Designing a nanobody against a bacterial ferredoxin-type domain

The surface this nanobody covers is made of short strands and their neighboring loops, where hydrophobic side chains lie among charged ones. It belongs to a bacterial 4Fe-4S ferredoxin-type domain-containing protein. All structures and binding outcomes here come from computation, not measurement.

Target sequence: MPSKMALVDYKRCHPEKCNSGVCAAALACSHKLLKQEAPYEIPMTDPFLCQGCGDCVRACPLKAIKIVKM

Starting nanobody: QVQLQESGGGLVQAGGSLRLSCAASGRTDSIDYMGWFRQAPGKEREFVAAIDLLYGITKYVDSVKGRFTISRDNSKNTVYLEMNSLKPEDTAVYYCGAVVFDDDYDSPEYEPKYWGQGTQVTVSS

This is the structural model for those sequences.
Amino acid sequence: MPSKMALVDYKRCHPEKCNSGVCAAALACSHKLLKQEAPYEIPMTDPFLCQGCGDCVRACPLKAIKIVKM
Amino acid sequence: QVQLQESGGGLVQAGGSLRLSCAASGRTDSIDYMGWFRQAPGKEREFVAAIDLLYGITKYVDSVKGRFTISRDNSKNTVYLEMNSLKPEDTAVYYCGAVVFDDDYDSPEYEPKYWGQGTQVTVSS
């Protein structure tokens, strides 16, 4: 299994600045490993099953999603 | 600059419990996540648990879910790993790591920037 995971930099993540409070990074993850319970909520990531594709990183307009090698 | 100091390791029988501590000192306001890692003899170091220091959101490797709990005390710049229902396969050196997202260069990938020296956990059958 890859040792990479997507983590949220919560100092950069401001859901109130996103279009309709919706996390674009969560929508971009085809494996649904980054999830938002409701609009305007902070998103959360699952530490497993991430292949490190970077779609979530590229989708976040605030650059709040980081790939970390663990 | 950040220094990490682990403590709390030891020898315990299977089914037992231990609590590890990792005290951070120095420029600790720059740390975004702290985590626990372990390395058994002859194996690669592996992720165990992490916690973000702003909201306290936790993450665990599947093999420890339900048995280990990571927590933090921001007033002491310390994170803990409470390990319950220990198994012989949990035997390893446990390391504390700290992740910092202070990139002026918009890095595409990160890894823990600071590491402690490790604390031995040995679980006997």

Numbering runs sequentially along each chain, without an antibody scheme. Every mutation is in the nanobody, and each variant is built on and compared with the running best, initially the starting design.

With F101->E, predicted affinity decreases sharply. The CDR3 phenylalanine rests against target D9, K66 and V68, whereas the glutamate variant cannot be placed reliably. Losing a hydrophobic ring and bringing negative charge near target D9 could both be costly.

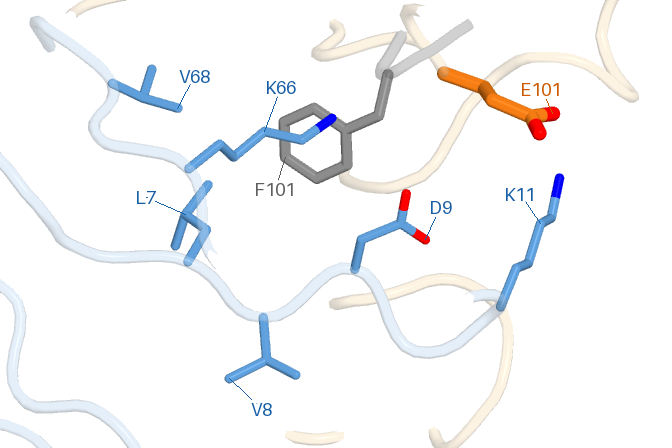
F101->E, with the old side chain gray, the new one orange, and target residues including D9, K66 and V68 blue. These views use one predicted model apiece and draw its polar contacts as dashes; the text follows the consensus of the predictions, so the two can differ.

F101->L leaves computed binding about level. Leucine keeps target D9 and K66 but loses V68, which nanobody V99 picks up, so a smaller hydrophobic residue seems adequate here. Nanobody D106 also loses its salt bridge to target K63. The starting design stays.

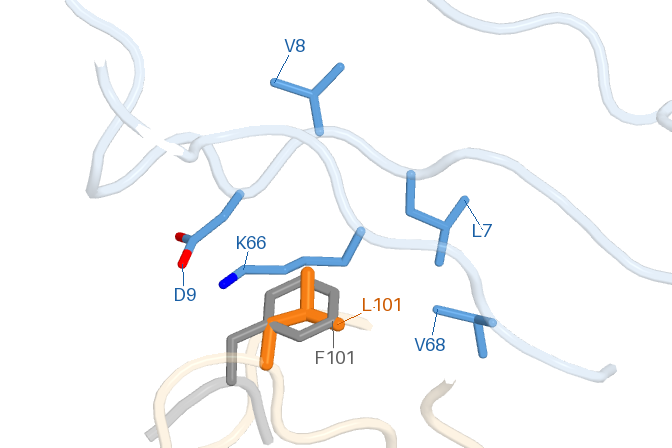
F101->L beside target L7, D9, K66 and V68.

Y33->I + D106->L is expected to hurt. In CDR1, isoleucine still touches target L7 but lacks the tyrosine hydroxyl that hydrogen-bonds to the backbone of target V8. In CDR3, leucine gives up the bridge to target K63. That bridge just vanished without a net cost, which casts suspicion on position 33 without isolating it.

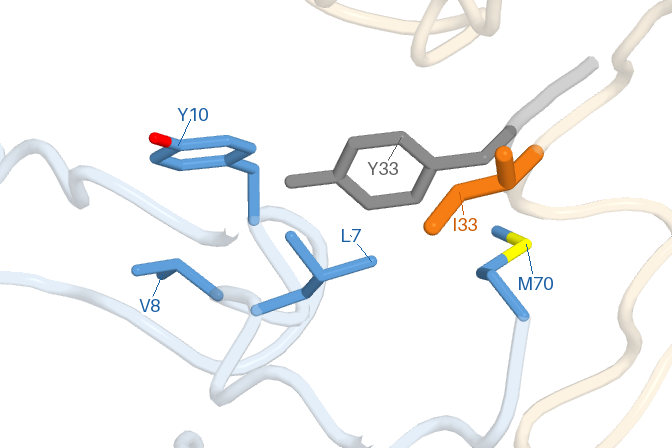
Y33->I near target L7, V8 and Y10.

D106->N + E111->P is inferior by the score. Neutral asparagine makes no lasting replacement for the bridge to target K63. Nanobody E111 only grazes target V68 and K69, and proline grazes just K69. Proline might constrain CDR3 unfavorably, but the two effects cannot be separated.

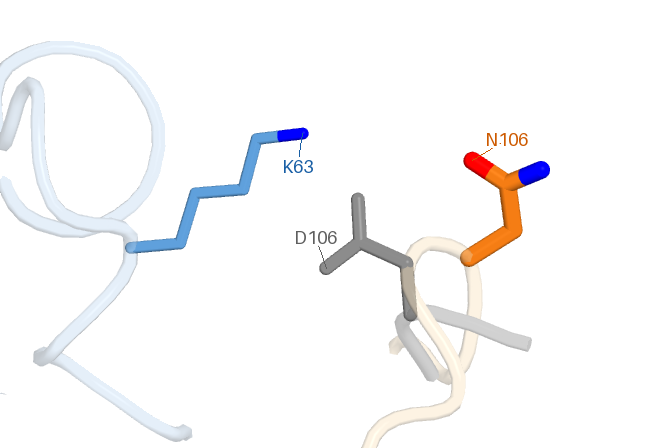
D106->N with target K63.

Computed binding goes down steeply for Y55->W + F101->Q. The CDR2 tyrosine lies against target Y10 and I42, but the variant has no dependable docking arrangement to compare. Tryptophan may be too bulky, or glutamine too polar to replace the phenylalanine.

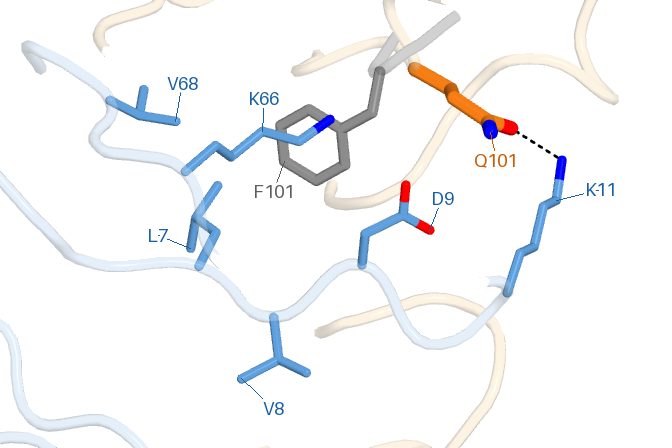
F101->Q among target L7, D9, K66 and V68.

I57->L + F101->L makes no real difference to predicted affinity. In CDR2, leucine touches target Y10 and M44 just as isoleucine does, while nanobody L101 again lets go of target V68. Both swaps preserve hydrophobic character, and neither is carried forward.

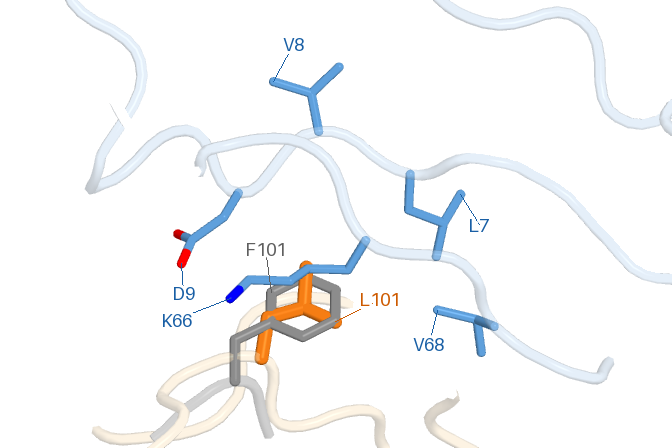
F101->L with target D9, K66 and V68.

K59->M is expected to help. The CDR2 lysine touches target L7, T45 and P47, hydrogen-bonding to the backbone and side chain of T45. Methionine gives up T45, keeps L7 and P47, and adds target M5. An uncharged, flexible chain probably suits this greasy patch better than an amine that is costly to strip of water. Although nanobody D106 loses its bridge to target K63, this becomes the running best.

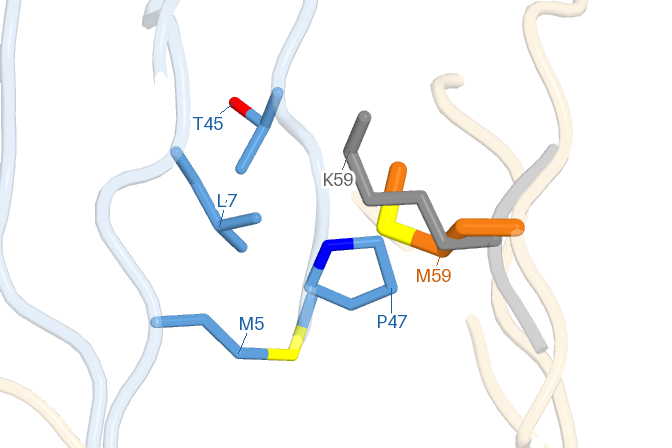
K59->M among target M5, L7, T45 and P47.

I57->R + M59->K is expected to be a much weaker binder. Arginine keeps target Y10 but loses M44, and lysine trades target M5 for the old hydrogen bonds to T45. Both put charge where hydrophobic side chains sat, a plausible shared cause.

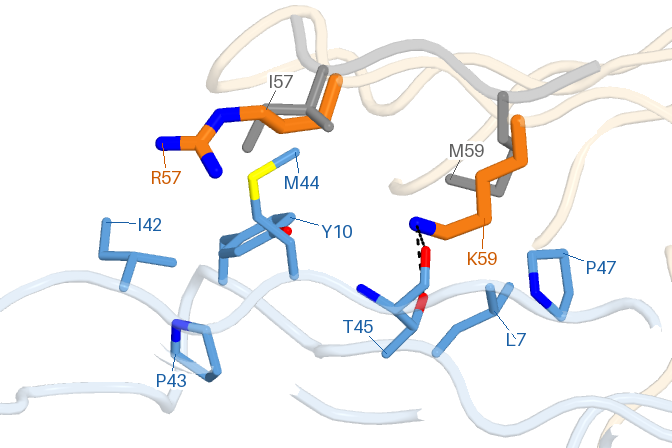
I57->R + M59->K near target L7, Y10, M44, T45 and P47.

Predicted affinity increases with L54->Y + I57->V. Leucine at CDR2 position 54 touches only target Y10, while tyrosine also reaches K11, perhaps laying its ring along the lysine's carbon chain. The smaller valine retains target Y10 and M44. Nanobody D29 loses a backbone hydrogen bond to target K11. Neither mutation can take sole credit, and both join M59 in the running best.

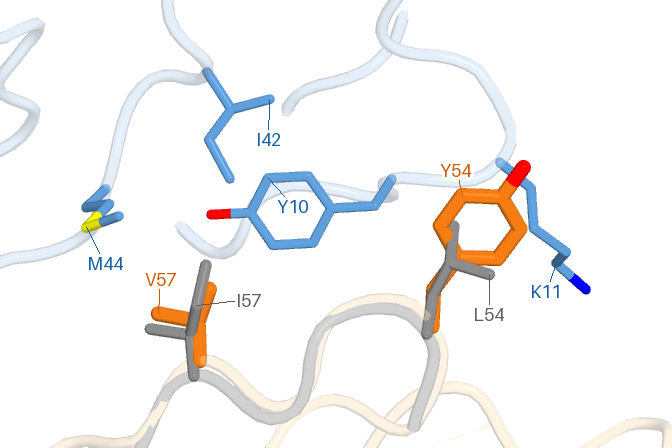
L54->Y + I57->V beside target Y10, K11, I42 and M44.

M59->K + F101->L is far inferior by the score. Lysine regains its hydrogen bonds to target T45 but loses M5 and P47. Leucine misses target L7 and V68, both touched by nanobody F101 in the running best. Since leucine was tolerated earlier, lysine is the likelier culprit.

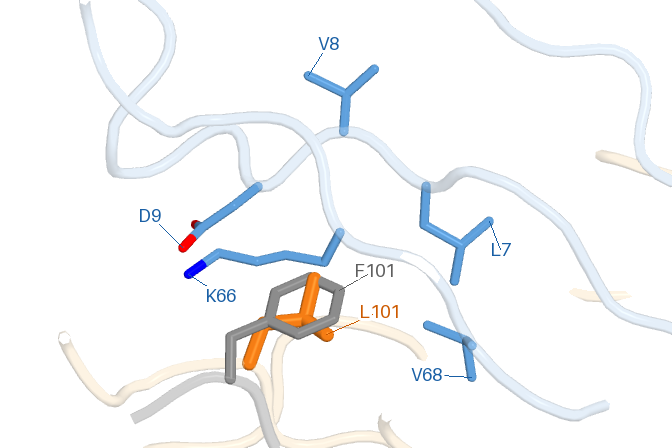
F101->L near target L7, D9, K66 and V68.

For Y33->M + F101->D, computed binding goes down a long way. The original rings together cover target L7, V8, D9, K66 and V68, and without them the model finds no convincing fit. Methionine cannot supply the hydroxyl bond to target V8, and aspartate may be repelled by target D9.

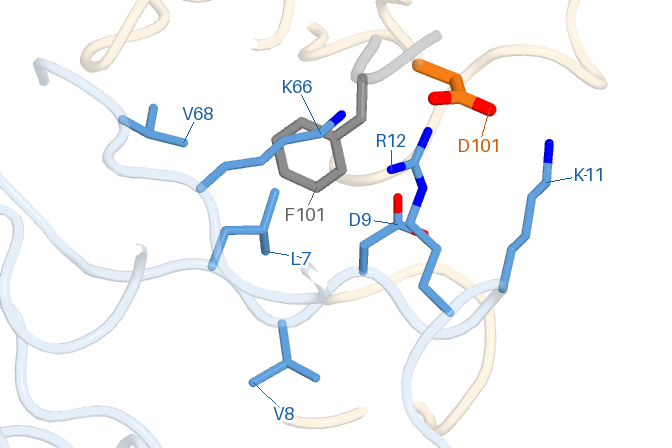
F101->D amid target L7, V8, D9, K66 and V68.

M59->K alone is expected to hurt badly. Lysine again hydrogen-bonds to target T45 at the expense of M5 and P47, and nanobody F101 slips off target L7. This isolates position 59, where hydrophobic contact appears to be worth more than those polar bonds.

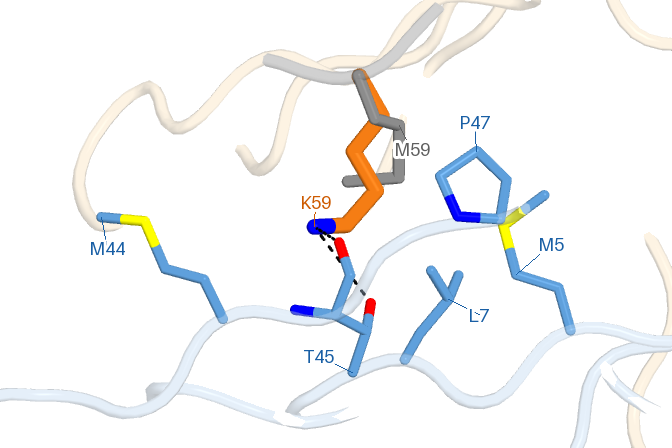
M59->K with target M5, L7, T45 and P47.

D52->T + V57->L brings a large decrease in predicted affinity. In CDR2, threonine touches target Y10 as aspartate does, and leucine adds target I42 to Y10 and M44. The contacts do not explain the drop. Leucine was tolerated in an earlier background, so the aspartate may matter, but that is untested on its own.

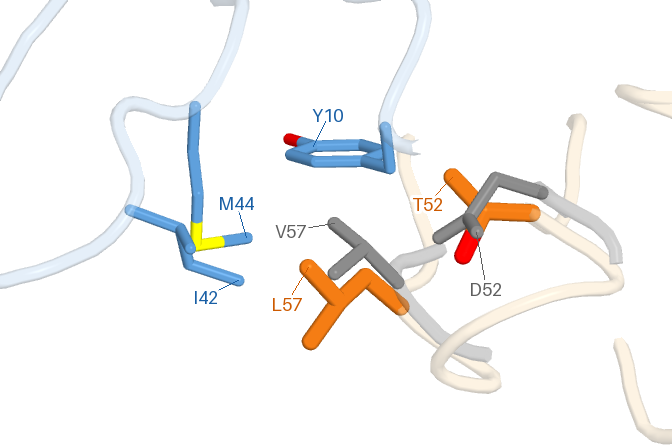
D52->T + V57->L beside target Y10, I42 and M44.

P112->E is expected to give a far weaker binder. This CDR3 proline only brushes target K69, and glutamate holds no steady contact. The interface shifts elsewhere: despite some new contacts, nanobody F47, F101 and E109 lose their hold on target M70, V68 and K4 respectively. Proline's rigidity probably helps position the loop.

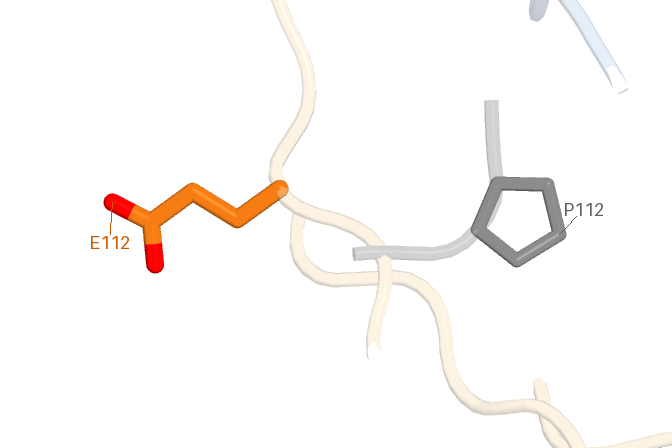
P112->E, with the old binder laid onto the new pose and no target residue close enough to draw.

With Y54->L + M59->K, computed binding goes down markedly. Leucine loses target K11, although nanobody D29 recovers its backbone bond there, and lysine again exchanges target M5 for T45. Lysine alone already causes a large loss, so this says little about position 54.

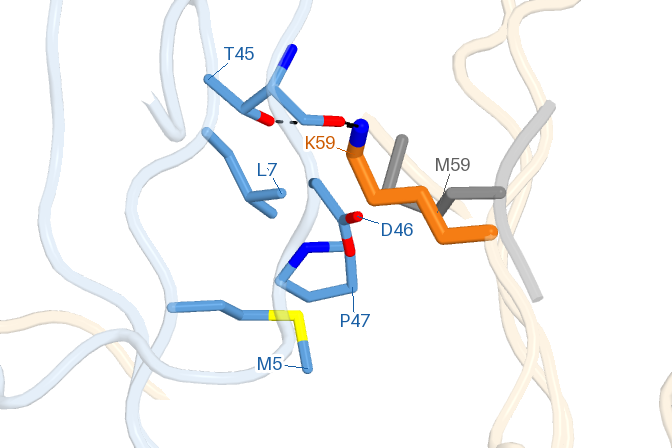
M59->K among target M5, L7, T45 and P47.

Y54->V + M59->A is much inferior by the score. Valine still touches target Y10 and K11, but alanine reaches only P47, leaving target M5 and L7 behind. The mutations are not separated, yet the lost contacts suggest that position 59 needs length as well as hydrophobicity.

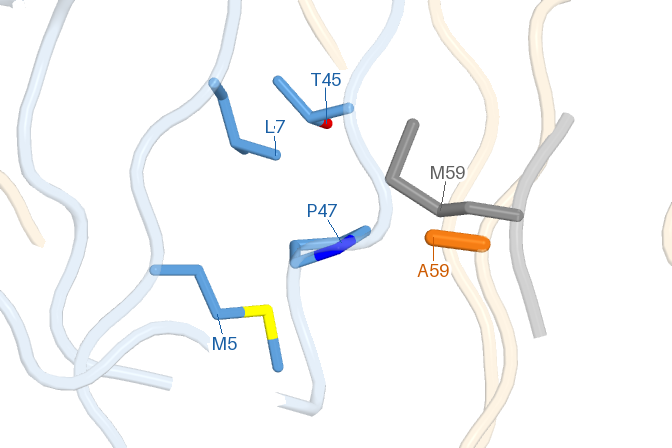
M59->A near target M5, L7, T45 and P47.

The overall best carries L54->Y + I57->V + K59->M. It is expected to be a much stronger binder than the starting design, and its interface is modelled with confidence.

Final nanobody: QVQLQESGGGLVQAGGSLRLSCAASGRTDSIDYMGWFRQAPGKEREFVAAIDLYYGVTMYVDSVKGRFTISRDNSKNTVYLEMNSLKPEDTAVYYCGAVVFDDDYDSPEYEPKYWGQGTQVTVSS

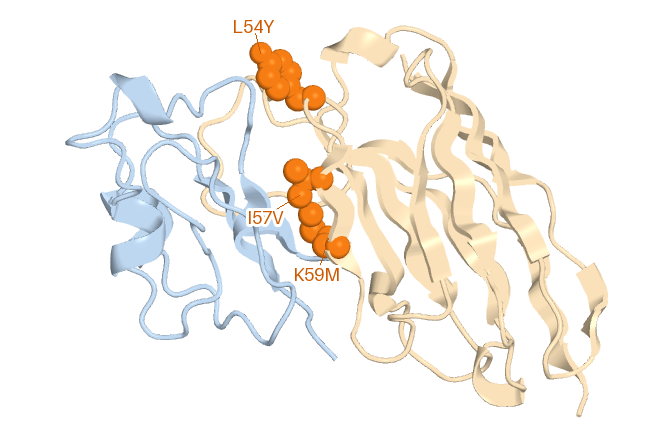
The final complex, with the target pale blue, the nanobody pale orange and the changed side chains as orange spheres.

The predictions favor a binder that covers this target's hydrophobic patches. The clearest preference is a long, uncharged side chain, methionine, at nanobody position 59, against target M5, L7 and P47. Around target Y10, they favor nanobody Y54 and V57 as a pair, alongside D52 and Y55. Nanobody position 101 suits a hydrophobic residue, with phenylalanine reaching target L7 and V68, and Y33 offers both a ring and a hydrogen bond to target V8.

Other contacts persist without being tested directly: framework F37 and F47 cover target M70, nanobody Y110 pairs its backbone with target I67 and K69, and nanobody D32 and E109 form salt bridges with target K11 and K4. The predictions argue against lysine at nanobody position 59, acidic residues at 101 and trading P112 for glutamate. Less directly, they discourage a very short side chain at 59, charge at 57 and removing the tyrosine at 33.